# Side-chain swaps in an antibody Fv against a Campylobacter protein

This site on the formyltransferase domain-containing protein of Campylobacter poses a problem of mixed chemistry. Its helices and loops set methionine, isoleucine and valine beside serines, aspartates and arginines, so an antibody has to cover greasy surface while accommodating polar and charged neighbours.

Target sequence: MNEVKEIFVSIGRDDINESMGSLLSCGVIDSMDIMALVSAIENRYKKSLDAQFITRDSFESFEAIKDMIDRAFGS

Starting Fv: VH: QVQLVQSGAEVKKPGASVKVSCKASGYTFTGLAMHWVRQAPGQGLEWMGRINPETGNTKYAPRLQDRVTMTRDTSTSTVYMELSSLRSEDTAVYYCARYYLGSFDYWGQGTTVTVSS VL: DVVMTQSPLSLPVTLGQPASISCKSSQSLVDETGTILLNWFQQRPGQSPRRLIYWGSERVSGVPDRFSGSGSGTDFTLKISRVEAEDVGVYYCMQSIQAPFTFGQGTRLEIK

A model of the two together, with the target as the first chain:
């Protein structure tokens, strides 16, 4: 989870922490944050994030984001 | 039952400030972002900004960001919108609106603010 | 800012006839997840706005099925299949893809 926190900080969202859920649904993050997160993830791991992984559910929590990264890049 | 109940009408002179309250009930107050939208007489809707009630984090419309402040009191489940340096064009009905799934699912009843000399 | 353009601005309709309202955005309202961030609200005379449609086409529970939303990318439509007297009011589209959230100018629906 430390890496997900670092990613949020890198897009200027140091206000978001691992205890929070429903990030997208409840308006803690918005569609522009998702665009920034995708860019930051791709830059950090030097890999393209396939569109199939970019779903609303993937961005609802730190755990969901970490799981998405593992599924996308951990092969 | 979700309710958003706003404070009463205000009459202000140019240059003054106004602070409108919005008390939420029927849901977990800190769980959903709260937005403010205003409507000048006979005009359309203008988004003013939003607050995350859990953290107090805010985002304001650039056109208003030098004059608007949004705060909350979690102990009373209330958000506040304060608009300073009032002008006649700030005469409007001010609404709070709860954010869910990219939209505003509940709206307050509106607060009329009249700015006149 | 995303510019939202509604047409027509005034829509007189005979009771029982269909009505159609257009909303066009200056940029795509589809976000990275494929979600359409376009909303429709109804404001009856003297009332707060009321949500009708979100995500372009998802009707809110309790909204009559004569209301439907459609569209893609930048072109969106709200349809009322058979206008009733209680449908009188102003209809607004709104984008929520990015701040500042912006509304169309509104379409005033009236019974002629």
């Amino acid at each position: 989870m430390n890496e997900v926190k670092e990613i949020f900080v890198s897009i200027g969202r140091d206000d978001i922490n691992e205890s929070m859920g429903s990030l997208l649904s409840c308006g803690v993050i918005d569609s522009m944050d998702i665009m920034a997160l995708v860019s930051a993830i791709e830059n950090r791991y030097k890999k393209s994030l396939d569109a199939q992984f970019i779903t609303r559910d993937s961005f609802e929590s730190f755990e969901a984001i970490k799981d998405m990264i593992d599924r996308a890049f951990g092969s | 039952q979700v309710q958003l109940v706003q404070s009463g009408a205000e009459v202000k002179k140019p240059g003054a400030s106004v602070k409108v309250s919005c008390k939420a009930s029927g849901y977990t107050f800190t769980g959903l972002a709260m937005h403010w939208v205003r409507q000048a007489p006979g005009q359309g809707l203008e988004w003013m900004g939003r607050i995350n009630p859990e953290t107090g984090n805010t985002k304001y419309a650039p056109r208003l960001q030098d004059r608007v402040t949004m705060t909350r009191d979690t102990s009373t489940s209330t958000v506040y919108m304060e608009l300073s340096s009032l002008r006649s064009e700030d005469t409007a009905v001010y609404y709070c609106a709860r954010y869910y799934l990219g939209s505003f699912d509940y709206w307050g009843q509106g607060t009329t603010v009249t700015v006149s000399s | 800012d995303v510019v939202m353009t509604q047409s027509p601005l005034s829509l007189p309709v005979t009771l029982g006839q269909p009505a159609s309202i257009s909303c066009k955005s200056s940029q795509s309202l589809v976000d990275e997840t494929g979600t359409i961030l376009l909303n429709w609200f109804q404001q009856r005379p003297g009332q707060s706005p009321r949500r009708l449609i979100y995500w372009g086409s998802e009707r809110v529970s309790g909204v009559p099925d004569r209301f439907s939303g459609s569209g893609s990318g930048t072109d969106f439509t709200l349809k009322i299949s058979r206008v009733e007297a209680e449908d009188v009011g102003v209809y607004y589209c709104m984008q929520s893809i990015q701040a500042p959230f912006t509304f169309g100018q509104g379409t005033r629906l009236e019974i002629k």

Structures and effects on binding are all computed rather than measured, each outcome reflecting how a predicted interface is rated. Numbering runs sequentially along each chain, and every step modifies the parent sequence, the best design so far.

1. Light-chain T33F replaces a CDR-L1 threonine nestled against the target's Ile34, Ile54, Thr55 and Arg56. The swap is predicted to be strongly deleterious. No reliable pose emerges, so crowding by the ring is only a guess.

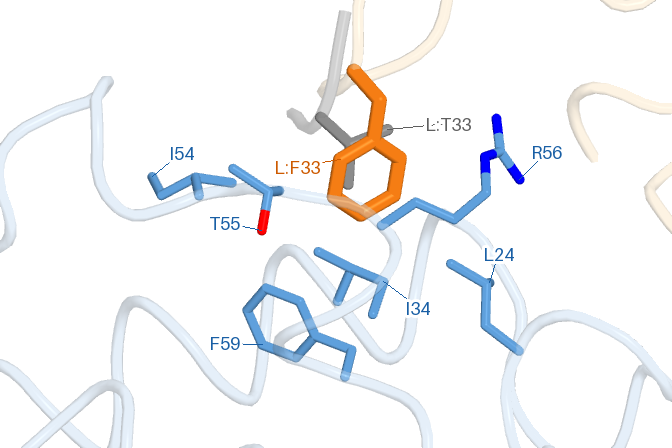
Light-chain T33F, old side chain gray and new orange, with target residues including Ile34, Ile54 and Arg56 in blue. Dashes in these pictures mark polar contacts in a single prediction; the description keeps to bonds found in a majority of the models.

2. Light-chain T33S removes a methyl group from the same threonine, beside target Ile34 and Ile54. It scores far below the parent sequence. The complex again cannot be placed with confidence, which suggests that the starting interface depends on the threonine's fit.

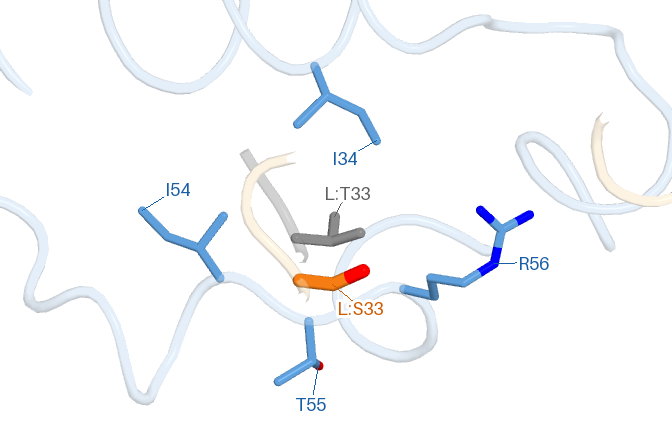
Light-chain T33S laid onto the parent's pose, with target Ile34, Ile54, Thr55 and Arg56.

3. Light-chain T33Y puts a phenol where the threonine meets target Ile34 and Ile54 through Arg56. The variant ranks far worse. There is no trustworthy pose to inspect, but a hydroxyl apparently does not make a ring acceptable, and threonine stays.

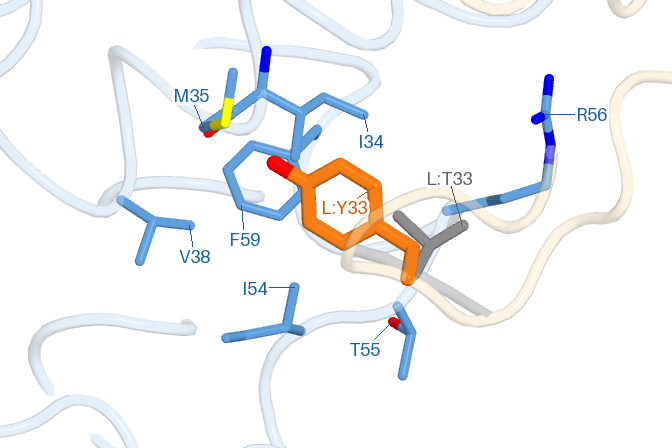
Light-chain T33Y laid onto the parent's pose, near target Ile34, Val38, Ile54 and Arg56.

4. Light-chain I97L moves the branch point of a CDR-L3 residue that only grazes target Ser31 and Met32. This is predicted to be neutral and is not kept. Leucine is just as peripheral, although heavy-chain Tyr100 picks up target Cys26.

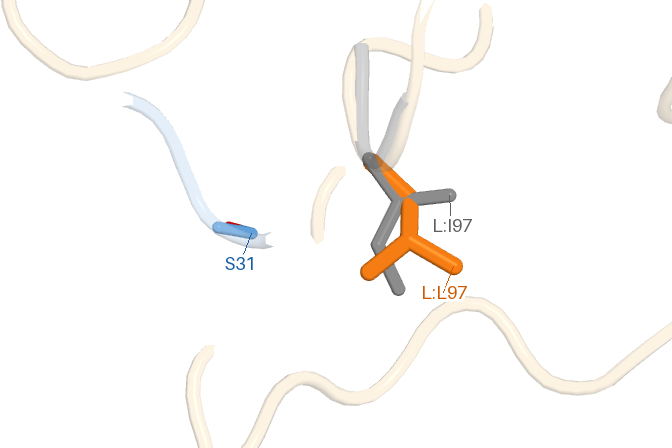
Light-chain I97L beside target Ser31.

5. Light-chain E32I changes a CDR-L1 glutamate lying against target Ile34 and Met35. The swap is computed to be favorable and enters the parent sequence. Isoleucine keeps Ile34 and trades Met35 for target Val38 and Ile54, while heavy-chain Tyr100 reaches target Cys26. Hydrocarbon probably suits this aliphatic patch better than a carboxylate, which is costly to strip of water.

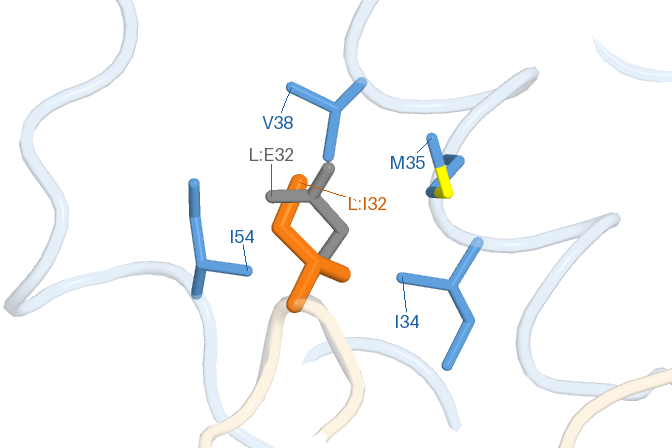
Light-chain E32I with target Ile34, Met35, Val38 and Ile54.

6. Heavy-chain Y99Q replaces a CDR-H3 tyrosine resting on target Cys26 and Gly27. It ranks worse, so tyrosine remains. Glutamine touches Gly27 but loses Cys26, and the interface at this stage seems to benefit from the ring's broader coverage.

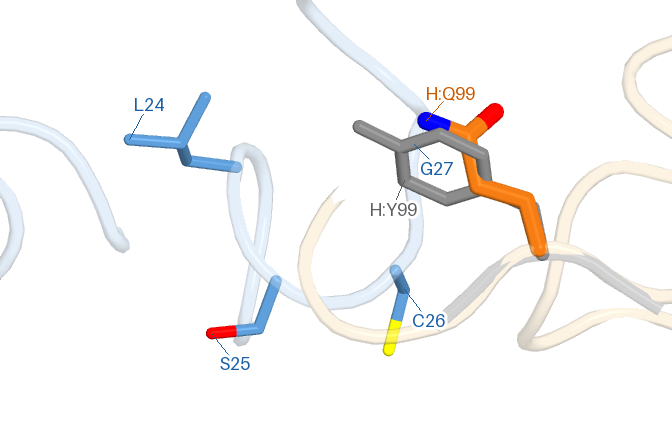
Heavy-chain Y99Q with target Leu24, Ser25, Cys26 and Gly27.

7. Light-chain I97L is tried on the updated parent, where isoleucine still skims target Ser31 and Met32. The two score about level, and isoleucine stays. Leucine makes the same marginal approach, probably too slight for its shape to matter.

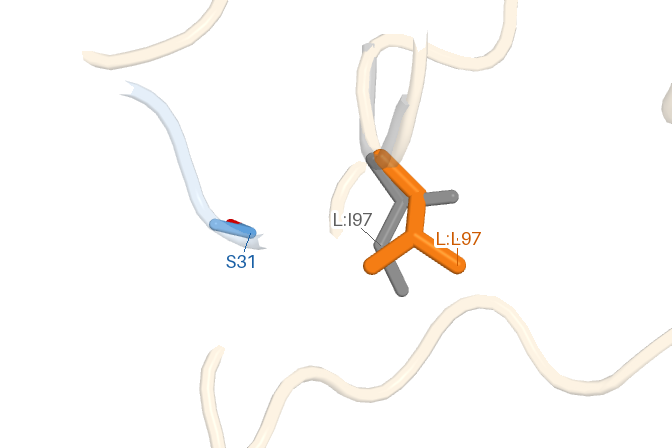
Light-chain I97L next to target Ser31.

8. Light-chain T35I alters a CDR-L1 threonine that leans on target Arg56. It is computed to be strongly unfavorable. Isoleucine still meets Arg56, which now forms a salt bridge with light-chain Asp31, but heavy-chain Tyr100 loses target Cys26. These shifts hardly explain so large a drop; perhaps the arginine needs a small polar neighbour.

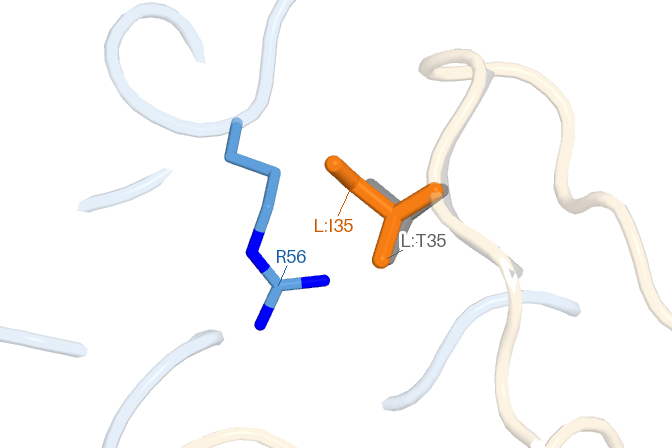
Light-chain T35I beside target Arg56.

9. Heavy-chain L101R replaces a CDR-H3 leucine that touches target Ser25 and shares a backbone-to-backbone hydrogen bond with it. The variant scores below the parent sequence. Arginine preserves both interactions, while heavy-chain Tyr100 slips off target Cys26. A positive charge in the vicinity of target Arg56 may be unwelcome, though the contacts do not establish that.

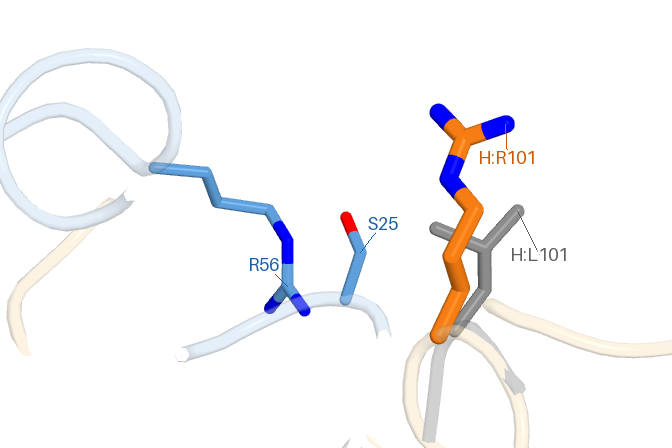
Heavy-chain L101R with target Ser25 and Arg56.

10. Heavy-chain G31K adds a side chain to a CDR-H1 glycine at the fringe of target Cys26. It is predicted to be beneficial and is carried forward. Lysine hardly engages Cys26 either, so contacts do not explain the gain. Replacing glycine might steady the loop.

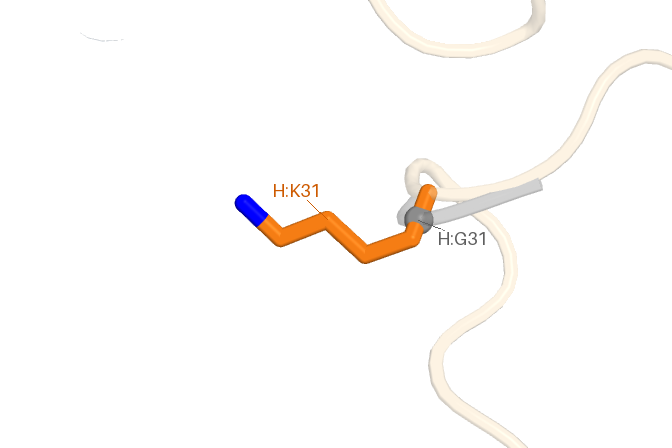
Heavy-chain G31K, with no target residue near enough to draw.

11. Heavy-chain N52I changes a CDR-H2 asparagine that scarcely reaches target Val28. This variant ranks better and becomes the parent sequence. Isoleucine settles against Val28, and heavy-chain Thr55 now touches target Met20 and Asp15, hydrogen bonding to the latter. The nonpolar contact plausibly helps seat the whole loop.

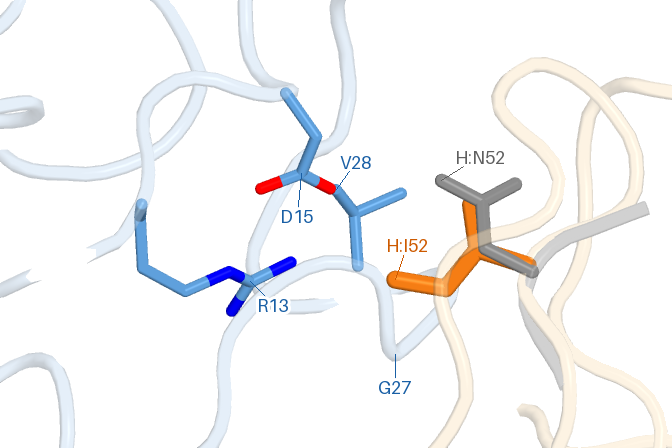
Heavy-chain N52I with target Arg13, Asp15, Gly27 and Val28.

12. Light-chain D31L replaces a CDR-L1 aspartate hydrogen bonded to target Ser31. The swap is predicted to be deleterious. Leucine touches Ser31 without that bond, and its neighbours shift: light-chain Ile32, Thr33 and Thr35 lose target Val38, Ile54 and Arg56, respectively. New contacts with target Met35 and Phe59, and a backbone hydrogen bond between light-chain Ile97 and target Ser31, apparently fail to compensate.

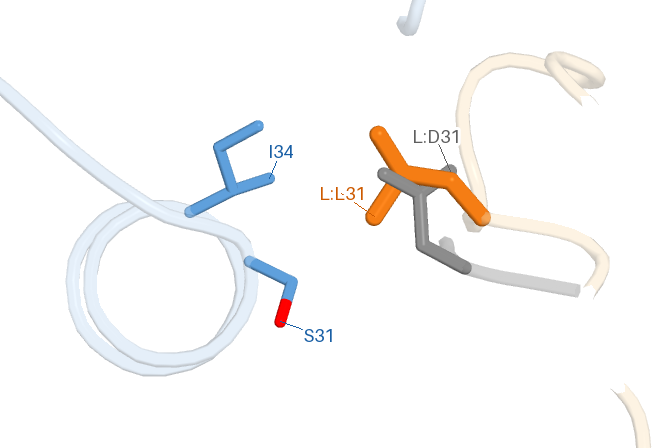
Light-chain D31L with target Ser31 and Ile34.

13. Heavy-chain N57A trims a CDR-H2 asparagine lying against target Asp15. It ranks about the same and is not adopted. Alanine still touches Asp15, but heavy-chain Thr55 loses its contact and hydrogen bond there, suggesting that this bond contributes little.

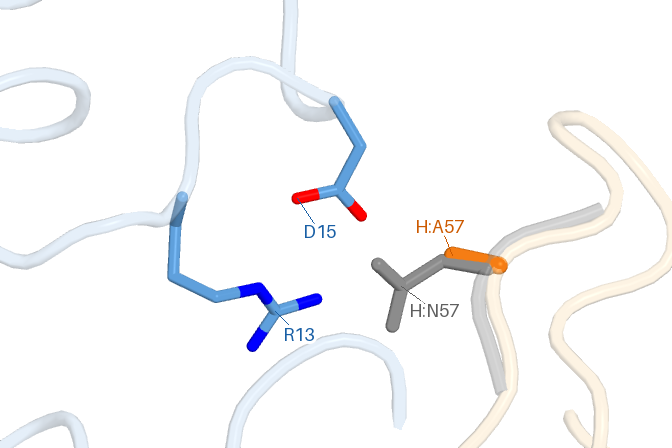
Heavy-chain N57A with target Arg13 and Asp15.

14. Light-chain T33S returns on the current parent, whose threonine still contacts target Ile34, Ile54, Thr55 and Arg56. This time it is predicted to be neutral, and threonine stays. Serine retains only target Thr55, light-chain Ile32 gains target Met35, and heavy-chain Thr55 loses its hydrogen bond to target Asp15. The swaps accumulated since step 2 may let the interface tolerate a smaller residue here.

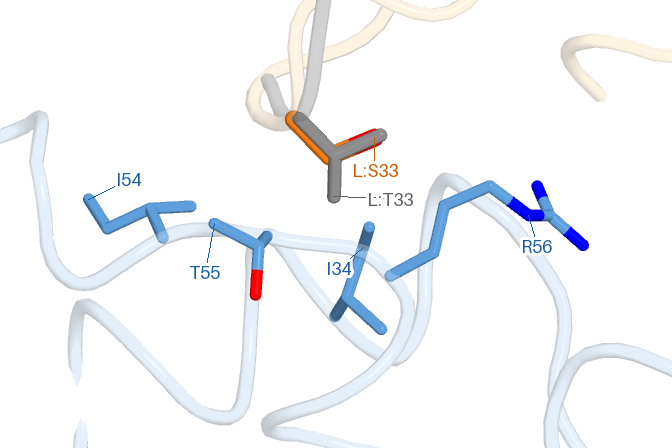
Light-chain T33S with target Ile34, Ile54, Thr55 and Arg56.

15. Light-chain T33Y revisits the same threonine, between target Ile34 and the Ile54 to Arg56 stretch. It scores far below the parent sequence. Tyrosine reaches target Leu24 and Phe59 but gives up Ile34. Light-chain Asp31 leaves target Ser31 for a salt bridge with Arg56, and light-chain Ile32 loses target Val38. The ring probably displaces the loop, consistent with both earlier aromatic swaps.

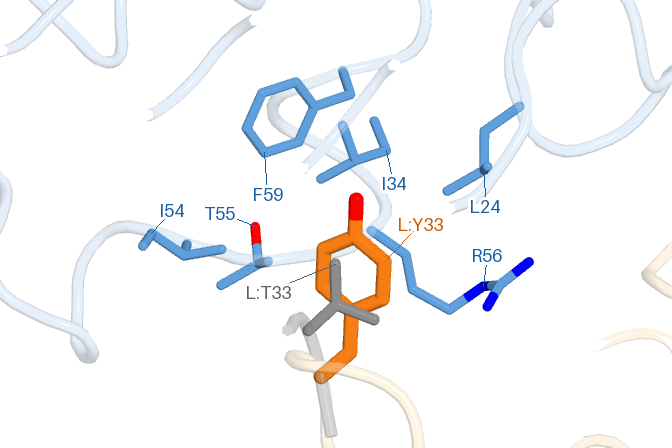
Light-chain T33Y among target Leu24, Ile34, Ile54, Thr55, Arg56 and Phe59.

16. Light-chain I97L again changes the isoleucine at the edge of target Ser31 and Met32. The ranking is essentially unchanged, and the parent stands. Leucine brushes the same residues, so the two isomers appear interchangeable.

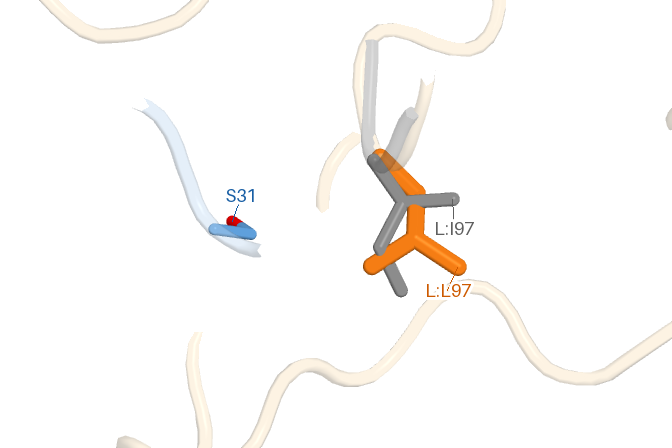
Light-chain I97L near target Ser31.

17. Heavy-chain Y99Q again removes the ring covering target Cys26 and Gly27. Here it is computed to be neutral, and tyrosine is retained. Glutamine keeps only Gly27, as in step 6; the intervening heavy-chain swaps may have made the Cys26 contact more dispensable.

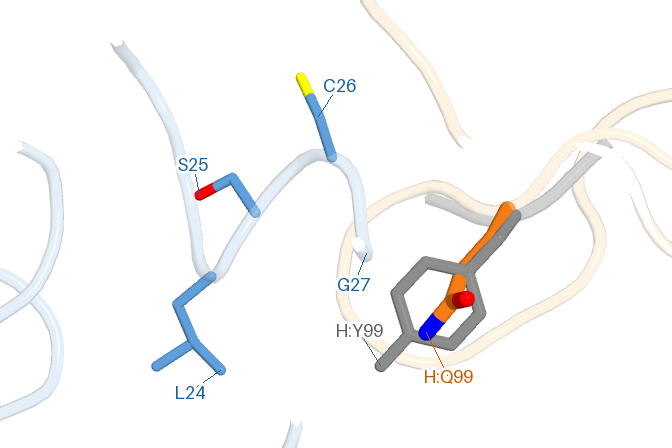
Heavy-chain Y99Q alongside target Leu24 through Gly27.

The best design combines light-chain E32I with heavy-chain G31K and N52I. It ranks far better than the start, and its interface is predicted with confidence.

Final Fv: VH: QVQLVQSGAEVKKPGASVKVSCKASGYTFTKLAMHWVRQAPGQGLEWMGRIIPETGNTKYAPRLQDRVTMTRDTSTSTVYMELSSLRSEDTAVYYCARYYLGSFDYWGQGTTVTVSS VL: DVVMTQSPLSLPVTLGQPASISCKSSQSLVDITGTILLNWFQQRPGQSPRRLIYWGSERVSGVPDRFSGSGSGTDFTLKISRVEAEDVGVYYCMQSIQAPFTFGQGTRLEIK

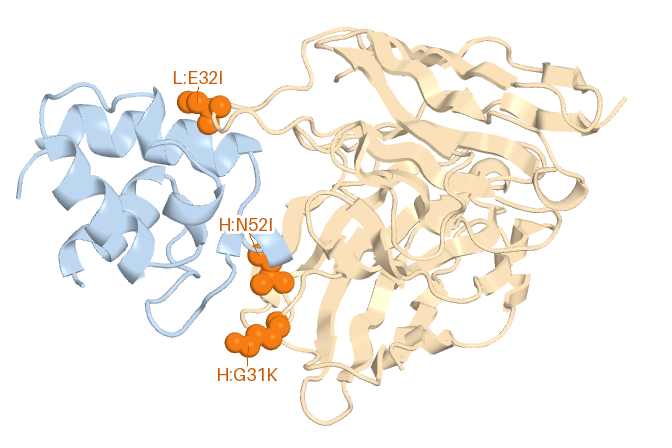
The final complex, target pale blue and Fv pale orange, with side chains that differ from the start as orange spheres.

The predictions favor aliphatic side chains where the target is greasy: light-chain Ile32 against target Ile34, Val38 and Ile54, and heavy-chain Ile52 against target Val28. Heavy-chain Ala33 and Leu101 make backbone hydrogen bonds to target Cys26 and Ser25, respectively, with heavy-chain Tyr99 and Tyr100 covering that stretch. In the final model, heavy-chain Lys59 also forms a salt bridge with target Asp30. Lysine is preferred to glycine at heavy-chain position 31, for reasons that remain unclear.

Elsewhere in CDR-L1, the predictions favor small polar residues: light-chain Asp31 bonded to target Ser31, and light-chain Thr33 and Thr35 beside target Arg56. They argue against aromatic rings at light-chain position 33, hydrophobic replacements at light-chain 31 and 35, and arginine at heavy-chain 101. Light-chain Leu97 and heavy-chain Ala57 are tolerated, whereas light-chain Ser33 and heavy-chain Gln99 are computed to be neutral only in the improved background.